The starting design is a 65-residue minibinder set against a GIY-YIG nuclease family protein from Bifidobacterium.

Target: MIWENDKASWKNTLSRQQGVYIITNTDNGKLYVGSATGRNGIYQRWQDYIRDGHGNDTGLIAIVKQHGLEYVQTHFRYTLLEHYDFTVPKDVVLARESYWKEALDTRKHGYNGN

Starting binder: QSKEEEAILRAKRLLKAIEKGEAKPINPPGKNAYIVELNGEDYLMEKNKDGKFDKATKLKRLTSF

The two are predicted to dock like this:
Amino acid sequence: MIWENDKASWKNTLSRQQGVYIITNTDNGKLYVGSATGRNGIYQRWQDYIRDGHGNDTGLIAIVKQHGLEYVQTHFRYTLLEHYDFTVPKDVVLARESYWKEALDTRKHGYNGN
Amino acid sequence: QSKEEEAILRAKRLLKAIEKGEAKPINPPGKNAYIVELNGEDYLMEKNKDGKFDKATKLKRLTSF
């Protein structure tokens, strides 16, 4: 399903870039802001979320424990906010992640911890 | 300049669509931004310097993994 022709181009792009994204729980409208700064890019980070439901993020671990993996796989939607090539320092990307947590109030109205 | 004008025009259309019930804010408006769904697409609404939500950017959503 993920591997339709157009999605192969998106896989290549998302594998080569850092970024900041949102995960939307479409069951209740709550948001999670995350970032990918690792060498395998945004694509691998999103695959981690699909595989275990939480990518080892504390706020999402709680959701998987409460509702189960199938719930998360059904209701989580992934939307890119910003992307950067790997020449951009990781600190720049992390600062943008912090900005979006503040801008979207995901600490109060979403799943982000501090 | 023209990207900012497009974002402003898009925001006006989205605000009207919200009034008509055609678009749905996903989350309560945050401090400076919120997400709106319209016709299967996600849009980022942002405040400008005067504190009004008047800039909208189309976001890239993946439909499935």
């Amino acid at each position: 399903m993920i591997w339709e022709n157009d999605k192969a181009s998106w896989k290549n792009t998302l594998s080569r870039q850092q970024g900041v994204y949102i995960i939307t729980n479409t069951d209740n409208g709550k948001l999670y802001v995350g970032s990918a700064t690792g060498r395998n890019g945004i694509y691998q980070r999103w695959q981690d979320y699909i595989r275990d439901g939480h990518g080892n993020d504390t706020g999402l671990i709680a959701i998987v424990k409460q509702h189960g993996l199938e719930y998360v796989q059904t209701h989580f939607r992934y939307t890119l906010l910003e992307h950067y090539d790997f020449t951009v320092p990781k600190d720049v990307v992390l600062a943008r992640e912090s900005y979006w947590k503040e801008a979207l109030d995901t600490r109060k109205h979403g799943y982000n911890g501090n | 300049q023209s990207k900012e004008e497009e974002a402003i025009l898009r925001a006006k259309r989205l605000l009207k669509a919200i009034e008509k019930g055609e678009a749905k804010p996903i989350n309560p408006p945050g401090k400076n931004a919120y997400i709106v769904e319209l016709n299967g697409e996600d849009y980022l609404m942002e405040k400008n310097k005067d504190g009004k939500f008047d800039k909208a950017t189309k976001l890239k959503r993946l439909t499935s993994f």

All structures and binding outcomes here are computational estimates, and none has been measured.

Backbone hydrogen bonds hold the binder in two places: its residues 31 to 33 meet target Ala103, while its Lys60 and Leu62 pair with target strand residues Leu80 and Tyr78. The binder's two strands lay Ile35 and Leu44 on hydrophobic surface and bring Glu37 and Asp42 into salt bridges with target Arg77. Below, residues belong to the binder unless marked as the target's.

## Variant 1

Asn27Tyr changes a loop residue resting on target Leu31. Tyr34Met and Glu46Trp change strand residues that graze target Leu104 and target Tyr99 and Trp100, respectively. The variant is predicted to bind more weakly than the start. Tyr27 hydrogen-bonds to the backbone of target His109 and Gly110, but the Glu37 salt bridge and Lys60 backbone bond disappear, perhaps outweighing that addition.

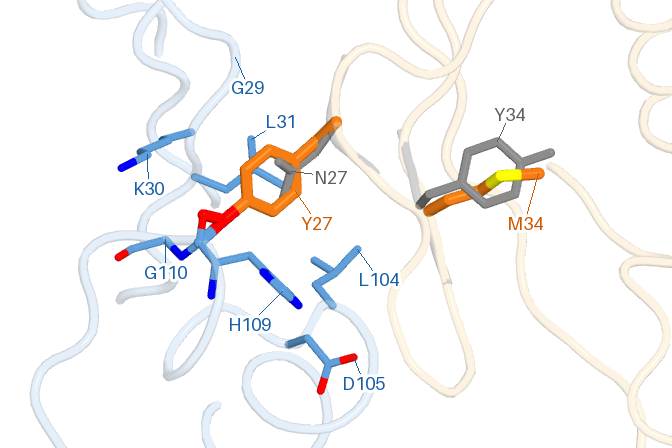
Asn27Tyr and Tyr34Met near target Leu31, Leu104 and His109, with old side chains gray, new ones orange and target residues blue. The close-ups each come from a single predicted structure, whose polar contacts are dashed; the discussion ignores those that don't recur across predictions.

## Variant 2

Asp42Tyr replaces a partner of target Arg77 and Thr79, while Thr63Gln and Ser64Tyr alter tail residues with little contact. Predicted affinity is about unchanged, so the start is kept. The binder shifts, bringing Gln63 to target Met1 and Tyr64 to target Tyr43 and Ile50. This packing may offset the loss of the salt bridges to target Arg77.

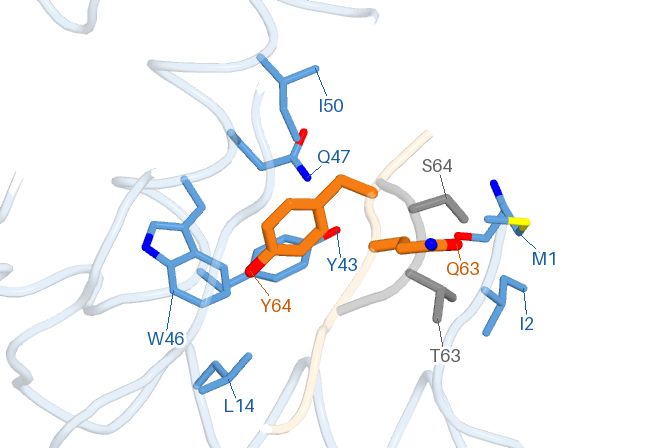
Ser64Tyr and Thr63Gln with target Met1, Tyr43 and Ile50.

## Variant 3

Ile26Leu moves the branch point of a loop side chain lying against target Gly29. No appreciable change in affinity is expected, and the variant is set aside. Leu26 only brushes the surface, suggesting that the original contact contributes little.

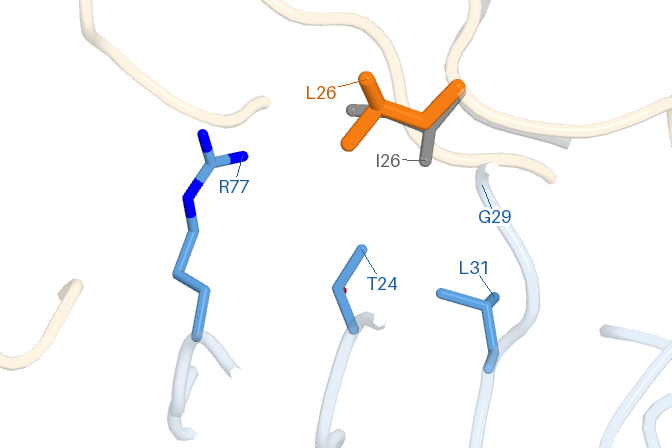
Ile26Leu beside target Thr24, Gly29 and Arg77.

## Variant 4

Lys60Thr shortens a loop residue that touches target Trp10 and bonds through its backbone to target Leu80. Predicted binding stays level, and Lys60 is retained. Threonine preserves both interactions, so the positive charge appears dispensable.

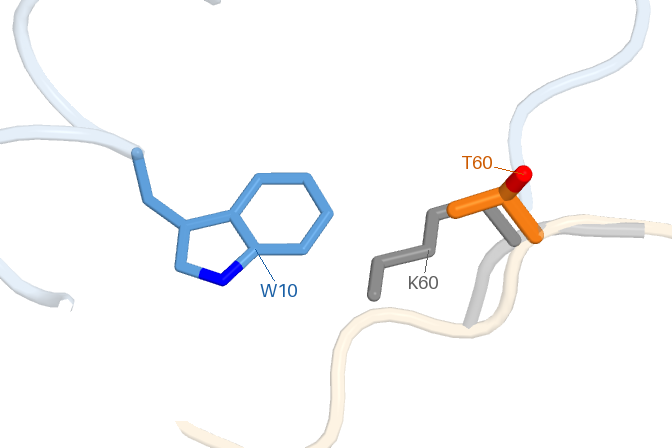
Lys60Thr beside target Trp10.

## Variant 5

Leu59Ile reshapes a loop side chain spanning target Thr79 and Leu81. The result is a predicted loss. Ile59 reaches only target Thr79, and Ile35 leaves target Leu104. Branching next to the backbone may fit this site less well.

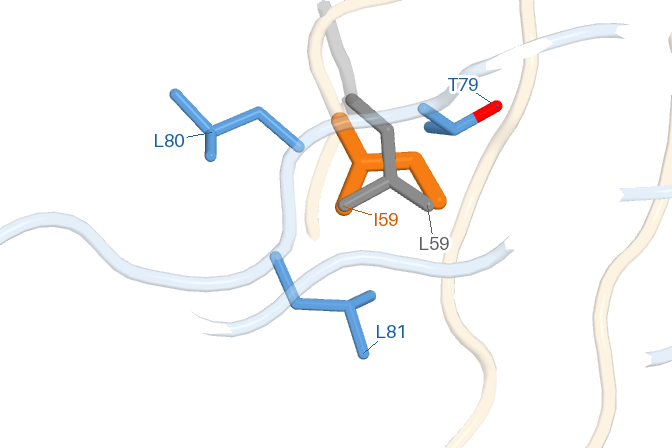
Leu59Ile along target Thr79, Leu80 and Leu81.

## Variant 6

Leu59Phe enlarges the same residue, Arg61Thr removes a positive charge lying against target Arg77, and Ser64Asp alters a residue skimming target Lys7. Together they are expected to reduce affinity. Phe59 misses target Leu81, Lys60 leaves target Trp10, and the Glu37 salt bridge breaks. Any relief of charge repulsion seems too small to compensate.

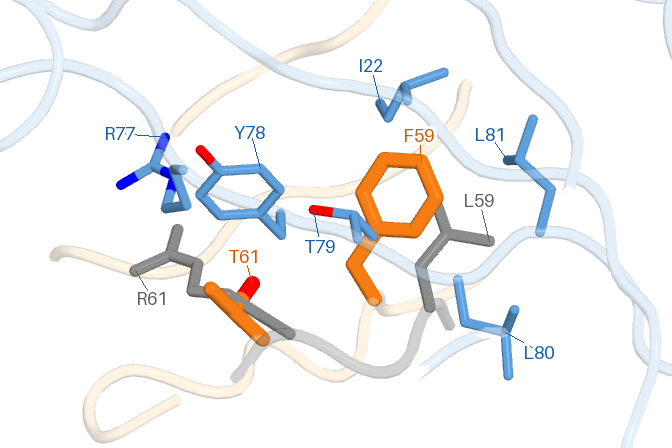
Arg61Thr and Leu59Phe with target Arg77, Thr79 and Leu81.

## Variant 7

Lys31Tyr alters a loop residue whose backbone bonds to target Ala103 and Asp105, and Leu44Arg adds charge where leucine meets target Trp100. Weaker binding is predicted. Tyr31 hydrogen-bonds to target Asp105 and His109, and Arg44 forms a salt bridge with target Glu82. However, residues 31 and 32 lose their backbone bonds to target Ala103, which may matter more.

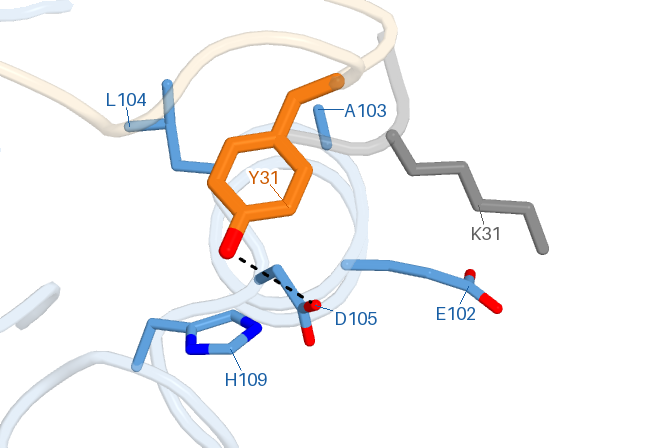
Lys31Tyr near target Ala103, Asp105 and His109.

## Variant 8

Thr63Glu places an acid at a tail position with no lasting target contact. This variant is predicted to bind more tightly and becomes the best design so far. Glu63 also has no steady partner, and Phe65 leaves target Trp46 and Ile50, so the contacts do not explain the gain.

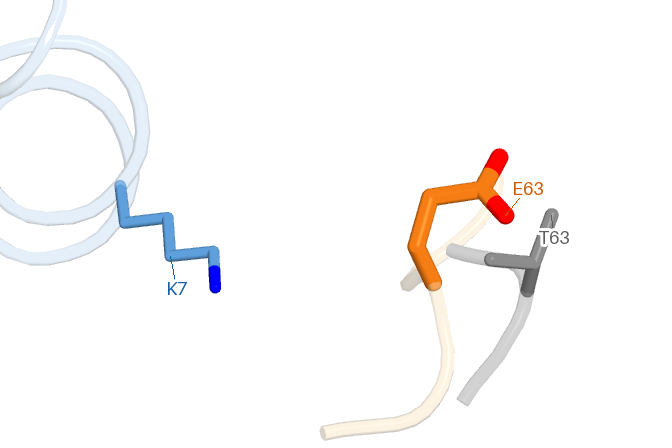
Thr63Glu shown with target Lys7.

## Variant 9

With Glu63 carried forward, Lys31Asn changes the loop bonded to target Ala103 and Asp105, and Asp42Arg reverses a charge paired with target Arg77. The predicted loss is large, and the binder cannot be placed reliably. Repulsion between the arginines is plausible, though neither mutation is tested alone.

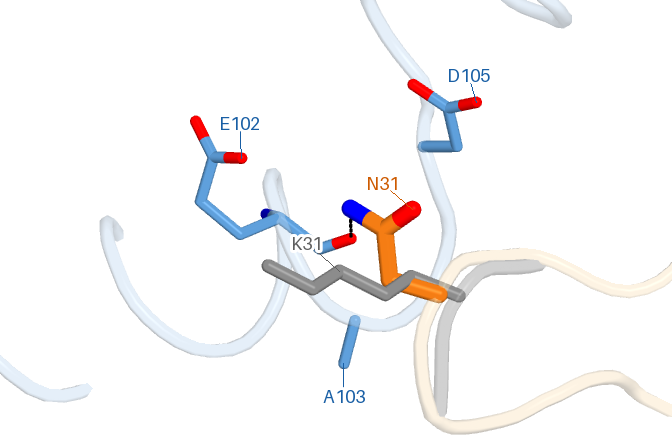
Lys31Asn with target Glu102, Ala103 and Asp105.

## Variant 10

Asp42Glu lengthens the acid facing target Arg77, and Phe65Ile replaces the terminal ring, which now rests on target Trp10. The pair is expected to reduce affinity. Glu42 keeps the salt bridge and hydrogen-bonds to target Thr79, while Ile65 moves to target Ile50. Lost aromatic packing could be responsible, as could the longer acid.

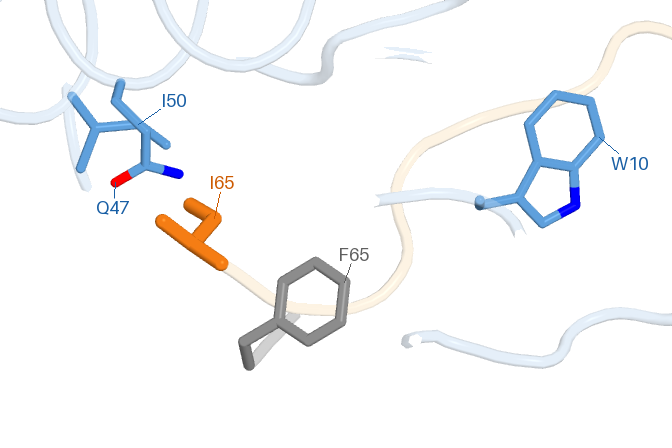
Phe65Ile with target Trp10, Gln47 and Ile50.

## Variant 11

Asn32Met alters a backbone partner of target Ala103, Glu46Leu removes an acid at the edge of target Trp100, and Arg61Glu reverses the charge beside target Arg77. The combination is predicted to bind far more weakly. No dependable arrangement of the complex emerges, so the loss cannot be traced to particular contacts.

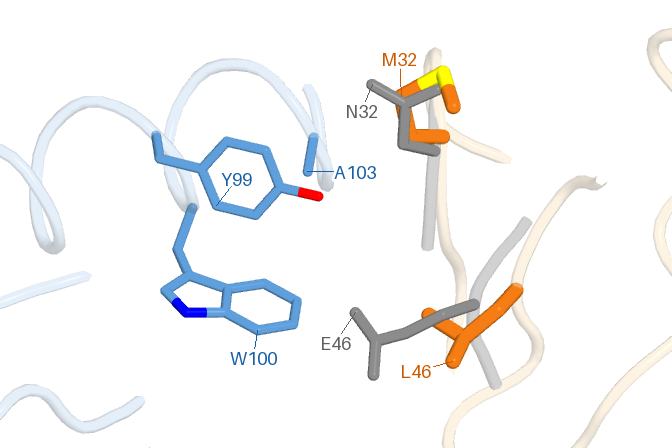
Asn32Met and Glu46Leu with target Tyr99, Trp100 and Ala103.

## Variant 12

Leu44Phe enlarges a strand residue now nestled against target Leu81 and Trp100. This single mutation is expected to reduce affinity sharply. The binder's position becomes uncertain, possibly because the site cannot accommodate a rigid ring.

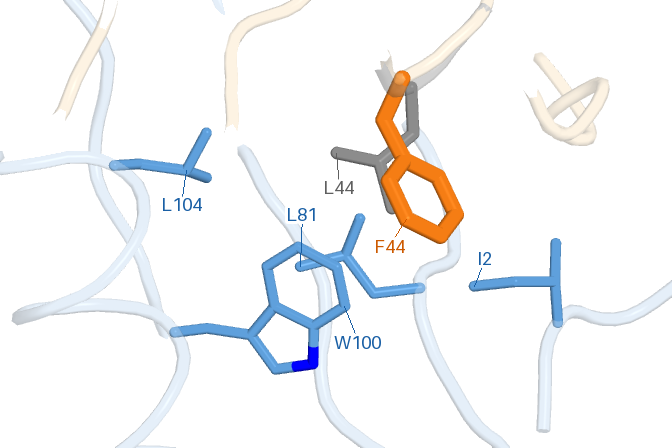
Leu44Phe with target Leu81, Trp100 and Leu104.

## Variant 13

Lys60Ser removes most of the side chain that leans on target Trp10. A predicted loss follows. Ser60 keeps the backbone bond to target Leu80 and adds hydrogen bonds to the backbone of target Trp3 and Glu4. Unlike the tolerated threonine, it gives up target Trp10, which suggests that nonpolar contact there matters.

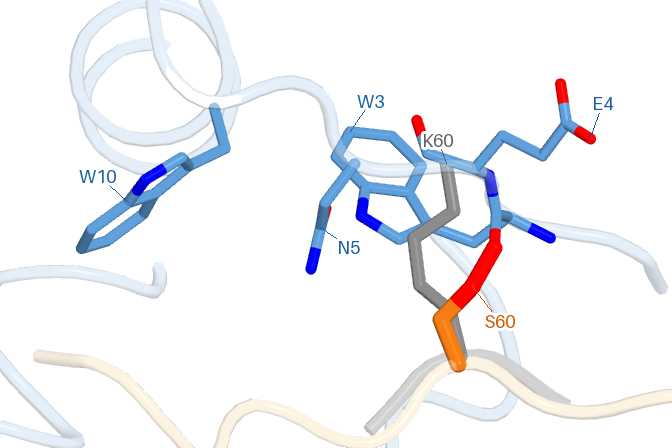
Lys60Ser near target Trp3, Glu4 and Trp10.

## Variant 14

Lys31Arg conserves the charge beside target Ala103 and Asp105, while Lys60Ser again shortens the neighbor of target Trp10. The variant is predicted to bind more weakly than the best design so far. The backbone bonds survive at both positions, but contact with target Trp10 does not, so serine is the likelier cause.

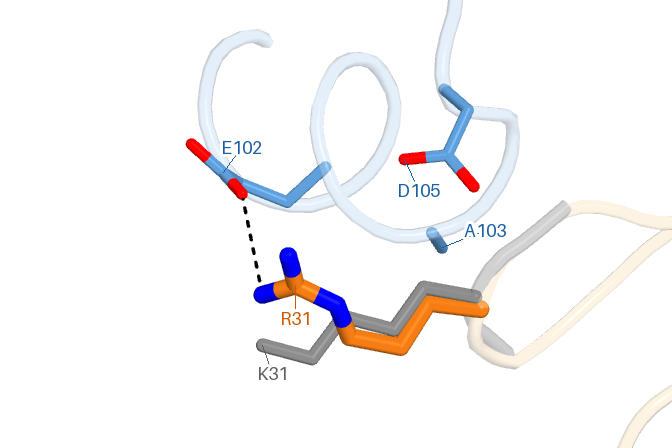
Lys31Arg beside target Glu102, Ala103 and Asp105.

## Variant 15

Asp42Glu extends the partner of target Arg77, and Leu62Ile reshapes a loop residue seated on target Trp46 and Tyr78. Affinity is expected to fall. Ile62 keeps its backbone bond and touches target Trp3, Trp10 and Trp46, but neither Glu42 nor Glu37 pairs with target Arg77. The new packing probably cannot replace those salt bridges.

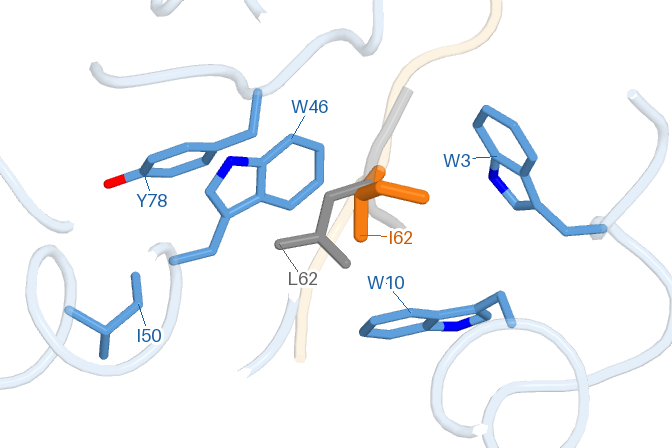
Leu62Ile among target Trp3, Trp10, Trp46 and Tyr78.

## Variant 16

Arg61Ile substitutes a neutral side chain for the arginine lying against target Arg77. The outcome is a predicted loss. Ile61 touches target Arg77 and Thr79, while Leu59 leaves target Leu81. Arginine apparently offers something, perhaps its reach or flexibility, that outweighs the nearby like charge.

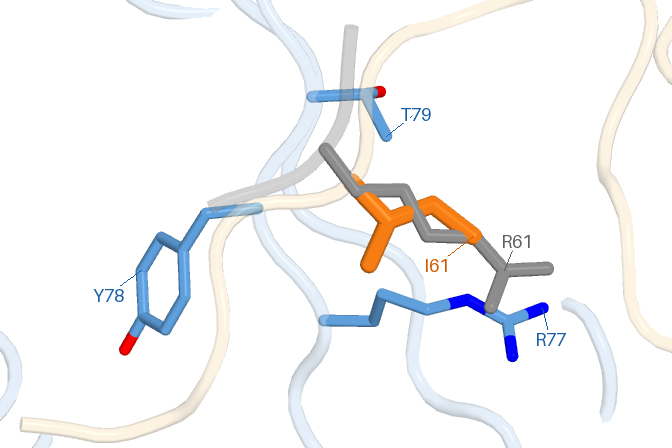
Arg61Ile along target Arg77, Tyr78 and Thr79.

## Variant 17

Asn27Ser shortens the residue on target Leu31, and Lys60Ile makes the residue on target Trp10 fully nonpolar. The pair is expected to enhance affinity and joins Glu63 in the best design so far. Ser27 keeps its contact, while Ile60 spreads across target Met1, Trp3 and Trp10. Better hydrophobic packing would fit the threonine and serine results at position 60, although Ser27 may contribute.

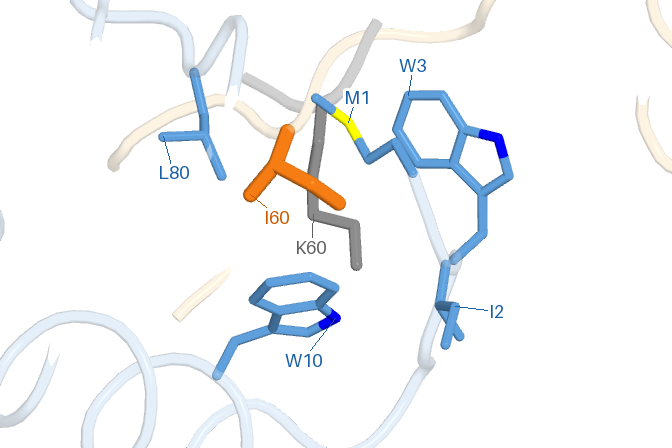
Lys60Ile with target Met1, Trp3 and Trp10.

## Variant 18

Ile26Leu and Gly30Trp change loop residues in glancing contact near target Gly29 and Asp105, respectively, and Asn32Lys changes a backbone partner of target Ala103. The variant is predicted to bind more tightly, and all three mutations are kept. Trp30 lies against target Asp105 and His109, Lys32 retains the backbone bond, and Lys31 trades its backbone bonds for a salt bridge with target Asp105. Since Ile26Leu alone made little difference, the gain probably reflects the added ring, the extra positive charge near target acids, or both.

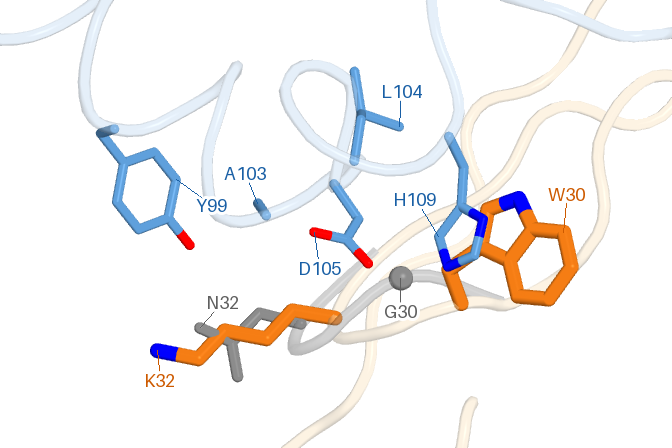
Gly30Trp and Asn32Lys with target Ala103, Asp105 and His109.

## What this target wants from a binder

Variant 18 is the best design overall and is predicted to bind far more tightly than the start. It carries Ile26Leu, Asn27Ser, Gly30Trp, Asn32Lys, Lys60Ile and Thr63Glu.

Final binder: QSKEEEAILRAKRLLKAIEKGEAKPLSPPWKKAYIVELNGEDYLMEKNKDGKFDKATKLIRLESF

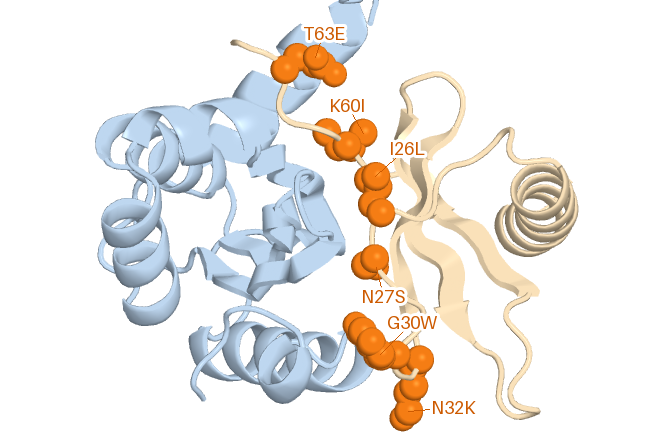
The final complex, with the target pale blue, the binder pale orange and the mutated side chains as orange spheres.

The predictions favor preserving the backbone bonds from positions 32 and 33 to target Ala103, and from 60 and 62 to target Leu80 and Tyr78. Around these they favor aliphatic packing: Ile35, leucines at 44, 59 and 62, and a side chain at 60, such as isoleucine, that reaches target Trp10. The preferred setting for target Arg77 is Glu37 and Asp42, with Arg61 left in place. Glutamate at 63 is favored for reasons that remain unclear, while Trp30 and Lys32, flanking Lys31, are supported only in combination.

The predictions argue most directly against phenylalanine at 44, isoleucine at 59 or 61, and serine at 60, and less directly against a positive charge at 42. More broadly, they discourage adding side-chain contacts at the expense of the salt bridges to target Arg77 or the backbone bonds at positions 32 and 60.